Reshaping an antibody against a DUF4911 protein

The target was a DUF4911 domain-containing protein from Planctomycetota, or possibly one domain of it: MEFQTVGQEKDRFYSRLSMIPGIRPMPSVGDWILLQVARPAEVARRVARKFDATIISVPRHVDGAVRVTVRDPKTNERLLRTLREAVA

Its site combined a helical face with neighbouring loops. The binder was an antibody Fv, which began as: VH: QVQLQQSGGGSVKPGGSLKLSCSASGFTITDYLMSWVRQTPEKRLEWVASMEPDGDTYYPDTVKGRFTISRDTVKNIVYLQMSSLRSEDTAMYYCVRLNWRSSYWGQGTTVTVSS VL: DVLLTQTPLSLPVSLGEQASISCRSSQSLVSKFENNFFEWYLQKPGQSPKLLIYKISDRASGVPDRFSGSGSGTDFTLKISRVEAEDLGIYYCFQWQYGRHTFGGGTKLEIK

The two are predicted to dock like this:
Amino acid sequence: MEFQTVGQEKDRFYSRLSMIPGIRPMPSVGDWILLQVARPAEVARRVARKFDATIISVPRHVDGAVRVTVRDPKTNERLLRTLREAVA
Amino acid sequence: QVQLQQSGGGSVKPGGSLKLSCSASGFTITDYLMSWVRQTPEKRLEWVASMEPDGDTYYPDTVKGRFTISRDTVKNIVYLQMSSLRSEDTAMYYCVRLNWRSSYWGQGTTVTVSS
Amino acid sequence: DVLLTQTPLSLPVSLGEQASISCRSSQSLVSKFENNFFEWYLQKPGQSPKLLIYKISDRASGVPDRFSGSGSGTDFTLKISRVEAEDLGIYYCFQWQYGRHTFGGGTKLEIK
Repeated sequence: MEFQTVGQEKDRFYSRLSMIPGIRPMPSVGDWILLQVARPAEVARRVARKFDATIISVPRHVDGAVRVTVRDPKTNERLLRTLREAVA
Repeated sequence: QVQLQQSGGGSVKPGGSLKLSCSASGFTITDYLMSWVRQTPEKRLEWVASMEPDGDTYYPDTVKGRFTISRDTVKNIVYLQMSSLRSEDTAMYYCVRLNWRSSYWGQGTTVTVSS
Repeated sequence: DVLLTQTPLSLPVSLGEQASISCRSSQSLVSKFENNFFEWYLQKPGQSPKLLIYKISDRASGVPDRFSGSGSGTDFTLKISRVEAEDLGIYYCFQWQYGRHTFGGGTKLEIK
């Protein structure tokens, strides 16, 4: 395939996230994914240290979750590694 | 479009070996859980091997030590090496890509183990 | 290790009749922070298995709305509101968690 759509990259990223122990991604519409994690504030803090402030947040009205932004494939690969470390 | 093209099946005597191939197109095999599933003549479906994106492998006790899943990430091919084959390994073998909302199955490859 | 027990093994029906297939897991598949996937497959004669339902109740692409999945914990059900000839075949429940997978024993849906 000569190019990858945003929907294709989100599906790939979601698939990879679902394989990380301690992370349960939830279906969403848009360029972000909600992740159920045990320690959302700690996970968000650990991830934010390695990225800009818009990459991850703790949603105010969803318990036990962080919200991650879906970016380009290279950034998402860094996110996958960082998230795996953050939930370990 | 996602496609899984299988090859490598055939007939072999008990104790023999076969290597199955699954050539993937339309996606990168290191991004998904890749699995081998077999269907016995009695129509039971049985998982026999899987490989996670990071390369970790899993096997049920029934084939552990005899079957090995591997991959060539340059050619985008998943393999199943089968050794010490028994008559109960006779089945149609499927290569499967699993995802949270979809699955893709190869066309199937017949393996027959008989004397 | 998770076992799936599927009942009935054979389900004869008349066209237009409702059908119900049960699958029971030896351990709970509910987890807040881990991914445990429960699915239903249909294998029509001469074909490979095809995904019908994922995440217990979500229909796969192209699956008619007469198919519905439900359940929680250890007990799961597939219902077909009005059986059509194209629905005949063998139904399998399936669960997977990371690299480990389990299939139910199958239910053959056939015409009375």

Every structure and binding outcome here came from computation, and none was measured. Numbering runs sequentially along each chain. Binder residues carry VH or VL, and unlabelled ones belong to the target, whose helix presented D11, R12, S15, R16 and M19, followed by a loop running through P21 and R24. Each variant was built on the best design so far, the parent.

The first variant was VL K32R+F33Y. The lysine had formed a salt bridge with D63, while the phenylalanine lay against Q36, V37 and A38. The swaps left the predicted hold tighter, and this became the parent. Tyrosine kept the ring's contacts, and arginine kept the bridge while adding a hydrogen bond to the D63 backbone. That bond may have helped, though neither swap was tested alone.

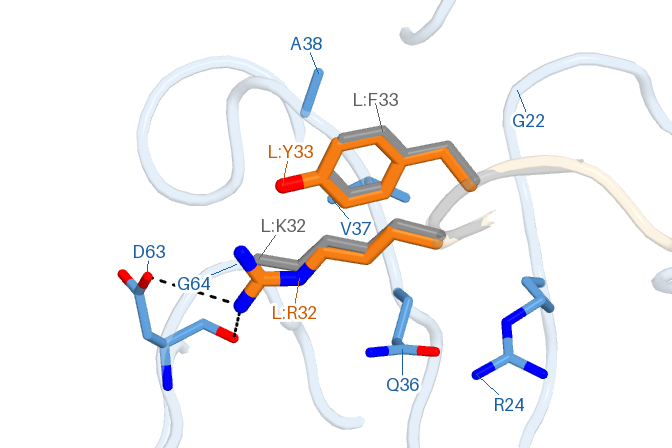
VL K32R+F33Y near target Q36, V37, A38 and D63, with old side chains gray, new ones orange and target residues blue. The close-ups each come from a single predicted structure, whose polar contacts are dashed; only those that persist from model to model count as bonds in the text.

Next came VH D31S + VL N35T. The aspartate had paired with R12 and R16, and the asparagine had hydrogen-bonded to the backbone of S18 and I23. This sequence was predicted to bind far more loosely. No reliable pose emerged, although losing a negative charge beside two arginines was a plausible cost.

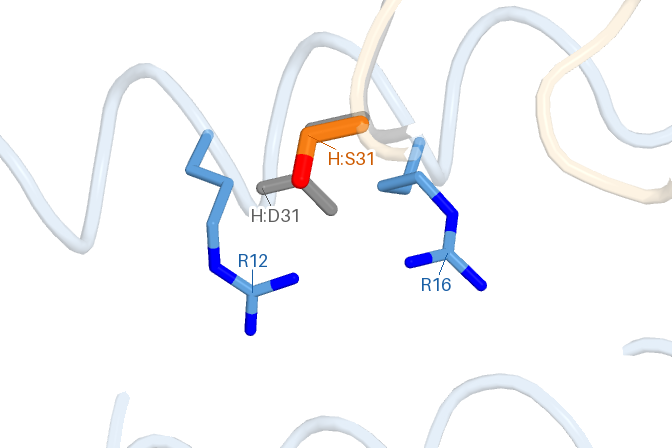
VH D31S, laid onto the parent's pose, beside target R12 and R16.

In VH P53Y + VL Y33F, the proline had rested on R16 and M19, and the tyrosine on Q36 through A38. Predicted affinity was badly compromised, and the binder could not be placed with confidence. Since the starting design had accommodated that phenylalanine, suspicion fell on the bulky replacement for proline.

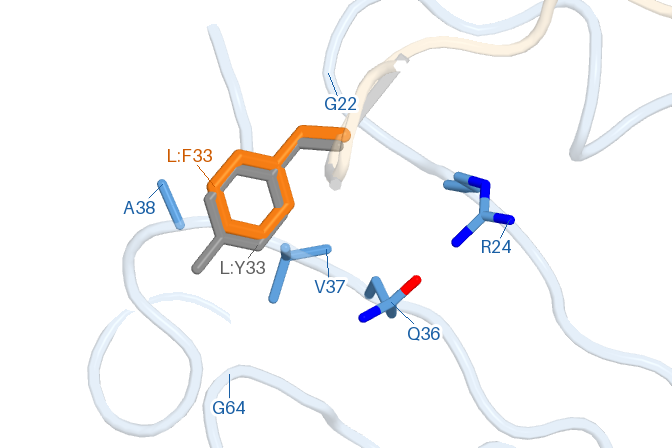
VL Y33F beside target Q36, V37 and A38.

VH Y32H+L33S replaced a tyrosine that hydrogen-bonded to D11 and leaned on S15, and a leucine that grazed M19. The modelled hold became much looser, with no dependable pose. Both side chains shrank, perhaps leaving the helix poorly covered.

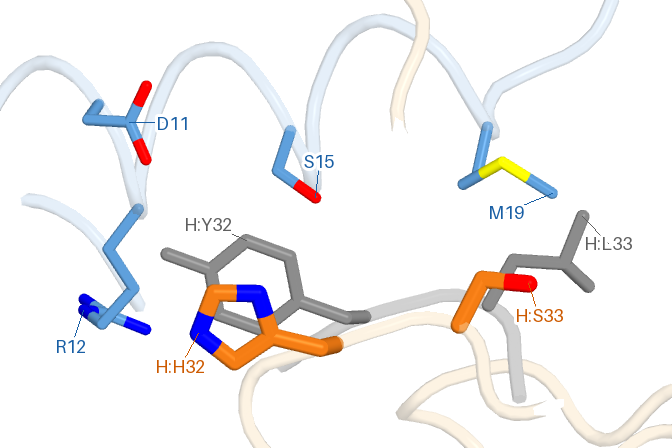
VH Y32H+L33S, overlaid on the parent's pose, near target D11, S15 and M19.

VH D31N+N99D + VL Y33I+N35I altered, respectively, the bridges to R12 and R16, a hydrogen bond to D11, the packing around V37, and bonds to the S18 and I23 backbone. The variant was expected to bind far more weakly, and its placement was uncertain. Removing an acid near arginines while adding one near D11 may have mismatched the charges.

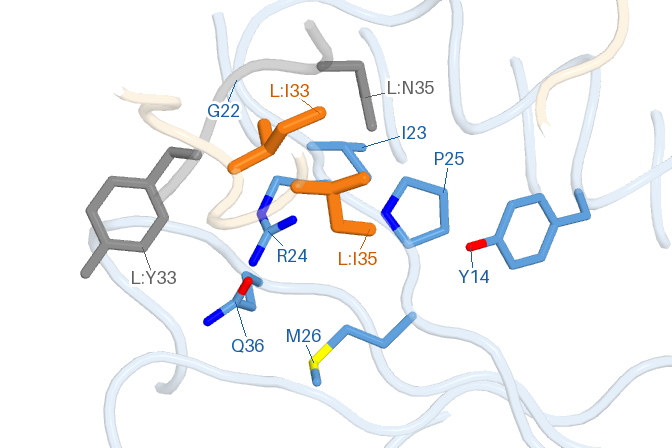
VL Y33I+N35I, laid onto the parent's pose, near target I23, R24 and Q36.

VH T30A+L33I changed residues that only brushed R16 and M19. Computed affinity fell. Isoleucine settled against M19 and new hydrogen bonds appeared elsewhere, but VH Y32 lost its bond to D11 and VH D31 its backbone bond to S15. Those losses may have outweighed the gains.

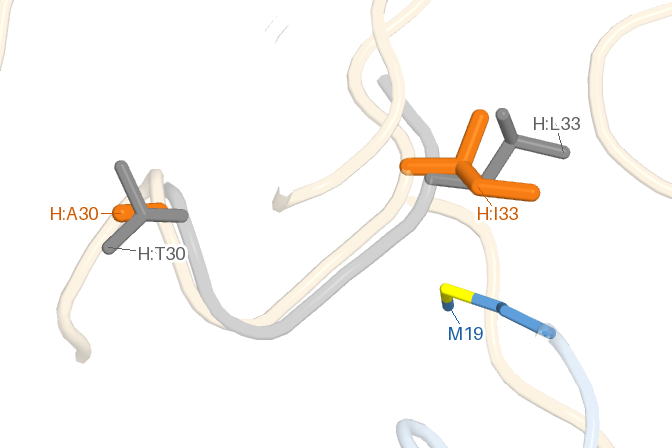
VH T30A+L33I with target M19.

VL R32G removed the side chain that held D63 by both charge and a hydrogen bond. It left the predicted grip looser. Glycine merely skimmed R24 and Q36, so this single swap suggested that reaching D63 mattered, though added loop flexibility could also have contributed.

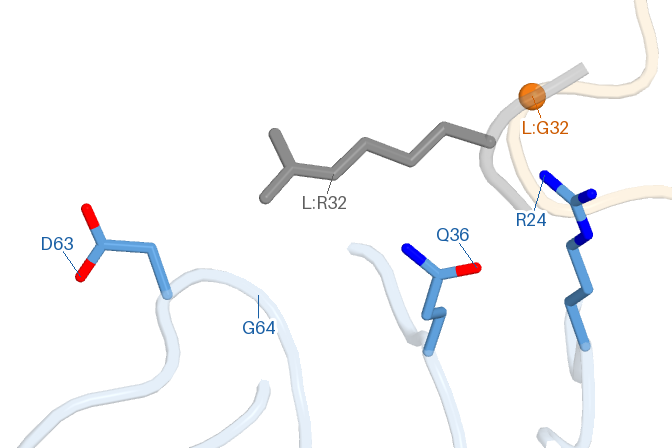
VL R32G near target R24, Q36 and D63.

Then came VH E52L + VL E34D+N35S+H101L. The VH glutamate had grazed M19, while the VL glutamate touched P21 and bonded to the G22 backbone. The asparagine had bonded to S18 and I23, and the histidine had no lasting contact. This sequence was predicted to bind more tightly and became the parent. Aspartate kept the G22 bond, serine made only light contacts, and neither leucine gained any. Nearby, VL Y33 gained packing on G22 and VL Y98 on I20. Shorter side chains perhaps let these rings settle closer, but no single swap could be credited.

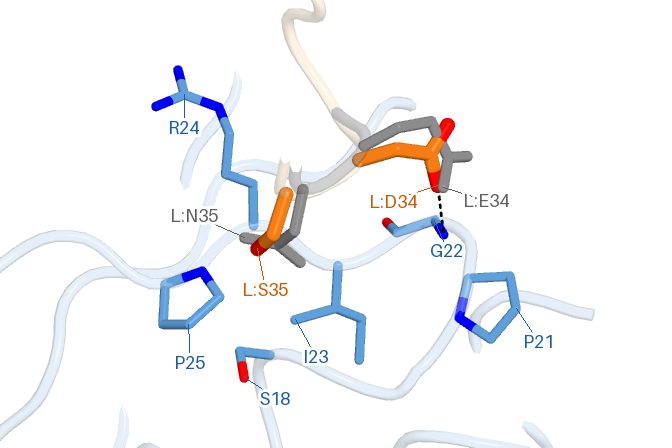
VL E34D+N35S beside target S18, P21, G22 and I23.

In VL S31D+Y33F+D34G+Q97D, the first three positions had hydrogen-bonded to R24, I23 and G22, respectively, while the glutamine had no regular partner. Predicted affinity dropped sharply. The pose shifted: VL D97 paired with R24, the phenylalanine moved onto M26, Q36, V62 and A65, and VL D31 and VL G34 made no steady contact. One new salt bridge apparently could not replace the hold on the loop.

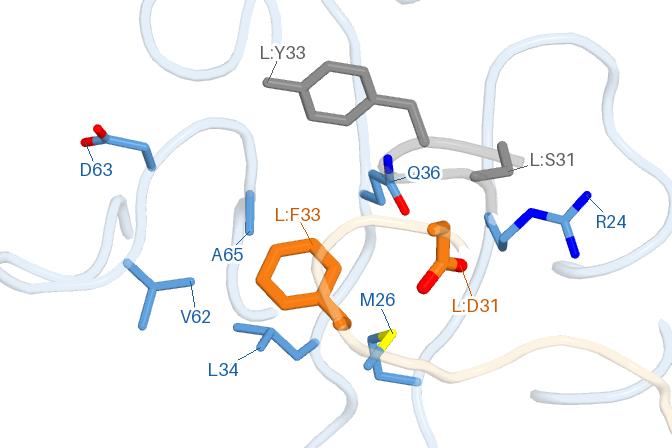
VL S31D+Y33F, with the parent laid onto the new pose, near target R24, M26, Q36 and V62.

VH L33F+R101H + VL R32F+Y98N changed a leucine on M19, an arginine grazing D11, the arginine paired with D63, and a tyrosine covering M19 through P21. The modelled hold was far looser, and no trustworthy pose remained. Giving up both a salt bridge and a ring on that nonpolar stretch probably contributed.

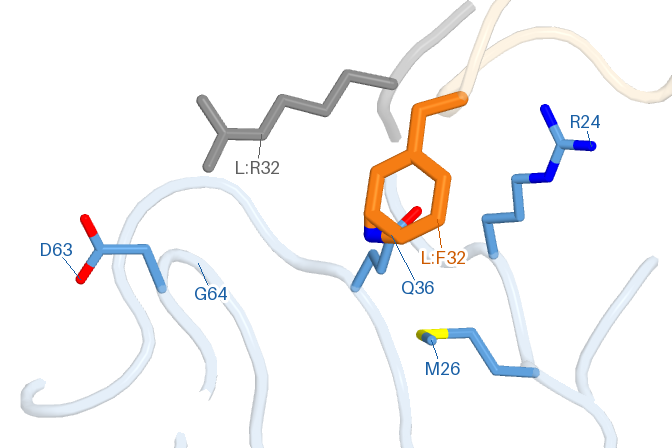
VL R32F near target R24, Q36 and D63.

With VH L52F + VL D34N+S35D+Y98N, the old leucine had brushed M19, the aspartate had bonded to G22, the serine had skimmed the loop, and the tyrosine had covered M19 through P21. The sequence was predicted to bind much more loosely, with its position unresolved. It shared VL Y98N with the previous variant, which hinted at that ring's value without isolating it.

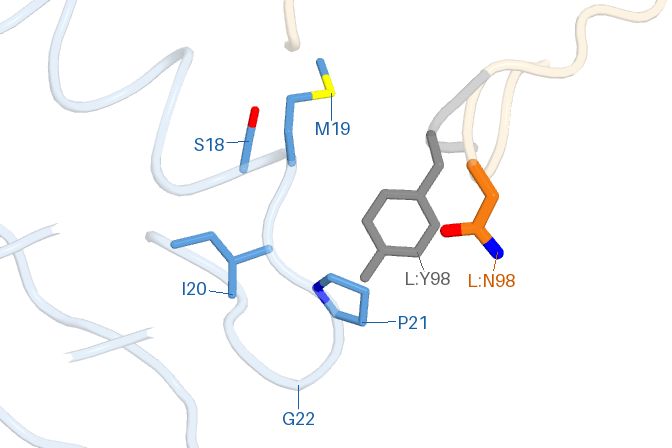
VL Y98N, overlaid on the parent's pose, beside target M19, I20 and P21.

VH T28S trimmed a threonine that had no steady contact with the target. Predicted affinity improved, and the swap was carried forward. Serine found no partner either, although VH N99 now packed against S15. The contacts did not clearly explain the gain.

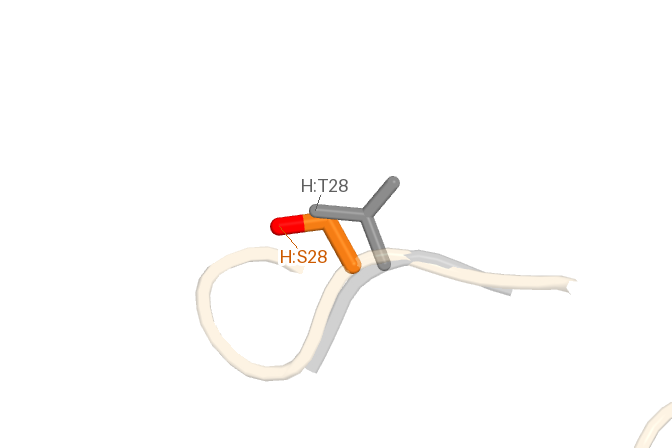
VH T28S, with no target residue close enough to draw.

In VH R97F + VL F37Y+W96Y+Y98F, the arginine had grazed D11 and the phenylalanine S18, while the tryptophan and tyrosine both pressed on M19. The swaps left the computed hold far looser. VL Y37 gained a hydrogen bond to S18, but VL Y96 scarcely reached M19, VL F98 kept only P21, and VH Y32 lost its D11 bond. Uncovering the methionine was one likely cost.

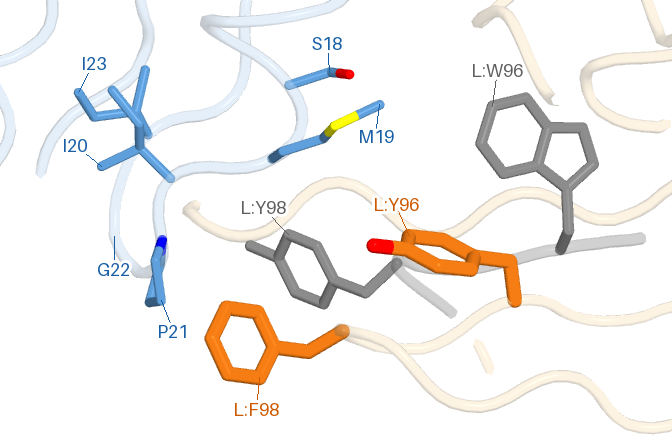
VL W96Y+Y98F around target M19, I20 and P21.

VL S31N+R32K+Y33F+S35N changed a serine whose backbone bonded to R24, the arginine on D63, the tyrosine on G22 and Q36 through A38, and a serine skimming the loop. This sequence was expected to bind more loosely. VL N35 regained its bonds to S18 and I23, but lysine missed D63, phenylalanine lost G22, and VL Y98 lost I20. The restored bonds seemingly did not cover those losses.

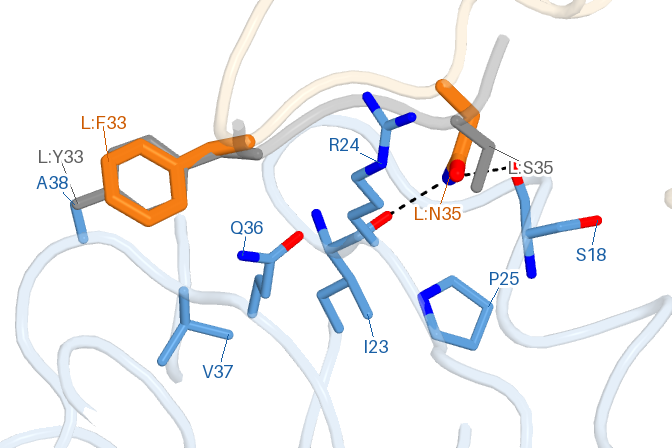
VL Y33F+S35N near target S18, I23, R24 and Q36.

VH Y32H, on its own, replaced the tyrosine that bonded to D11 and lay on S15. Modelled affinity was severely compromised. Histidine only brushed S15 and M19, and VH D31 and VH N99 lost contacts with S15, although VH W100 and VH R101 picked up D11. Tyrosine's longer reach and hydroxyl probably helped seat this region on the helix.

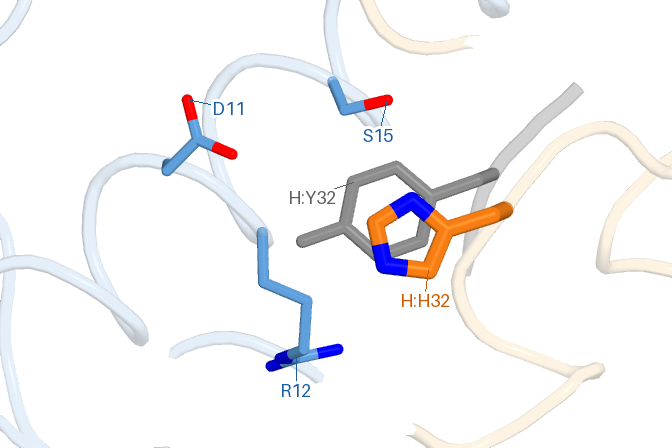
VH Y32H beside target D11, R12 and S15.

In VH T30D+L33I + VL S31N+Y33S, the threonine had grazed R16, the leucine had met M19, the serine had bonded to R24, and the tyrosine had spanned G22 and Q36 through A38. The predicted grip became much looser, with no credible pose. Serine could hardly fill a ring's space, though the other swaps may have shared the blame.

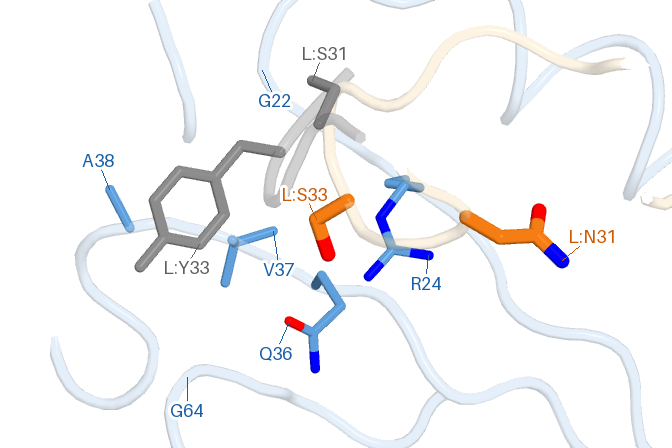
VL S31N+Y33S, laid onto the parent's pose, near target G22, R24 and Q36.

VL F37N+W96V exchanged two aromatics, the first lightly touching S18 and the second resting on M19. The sequence was predicted to bind far more weakly. Neither replacement kept a steady contact, and links to D11, R24 and I20 were lost elsewhere. The large rings had probably supported neighbouring loops as well as covering the methionine.

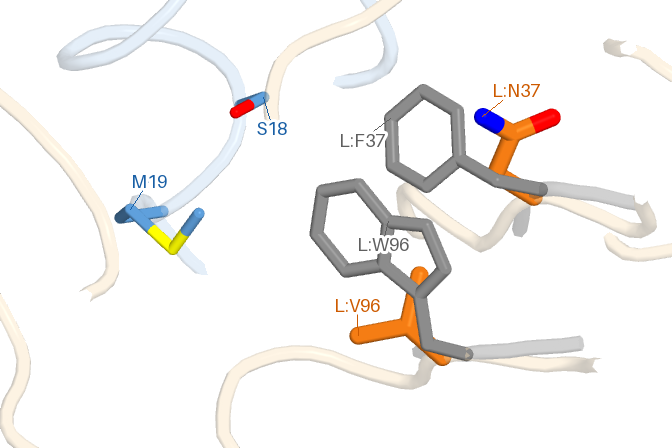
VL F37N+W96V beside target S18 and M19.

The best design therefore carried VH T28S+E52L + VL K32R+F33Y+E34D+N35S+H101L. Its interface was confidently modelled, and it was predicted to bind far more tightly than the start. Its sequence was: VH: QVQLQQSGGGSVKPGGSLKLSCSASGFSITDYLMSWVRQTPEKRLEWVASMLPDGDTYYPDTVKGRFTISRDTVKNIVYLQMSSLRSEDTAMYYCVRLNWRSSYWGQGTTVTVSS VL: DVLLTQTPLSLPVSLGEQASISCRSSQSLVSRYDSNFFEWYLQKPGQSPKLLIYKISDRASGVPDRFSGSGSGTDFTLKISRVEAEDLGIYYCFQWQYGRLTFGGGTKLEIK

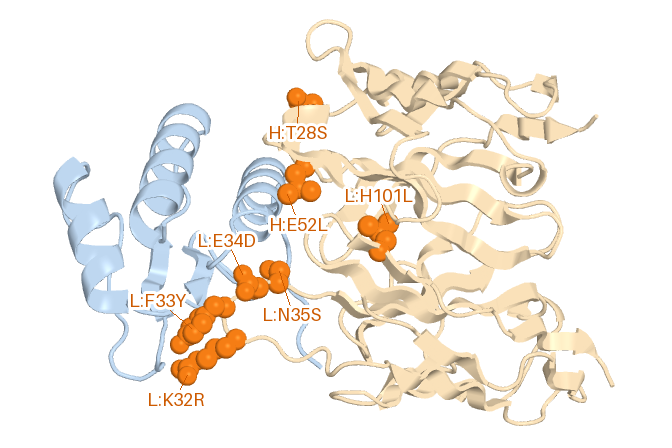
The final complex, with the target pale blue, the binder pale orange and side chains that differ from the start as orange spheres.

So what did this target want? Along the helix, the predictions favored an acid at VH 31 facing R12 and R16, with tyrosine at VH 32 and asparagine at VH 99 bonding to D11. They favored nonpolar cover for M19 from VH L33, VH P53, VL W96 and VL Y98, while VH W100, never swapped, lay on Y14 and P27. Along the loops, they favored arginine at VL 32 for D63, an aromatic ring at VL 33, and short polar residues at VL 34 and VL 35.

The clearest things to avoid, because single swaps showed them, were histidine at VH 32 and glycine at VL 32. The combined swaps argued more tentatively against neutralizing VH D31, enlarging VH P53 or shrinking the rings around M19. A new hydrogen bond or salt bridge did not rescue predicted binding when the established contacts with D11, M19 or D63 gave way.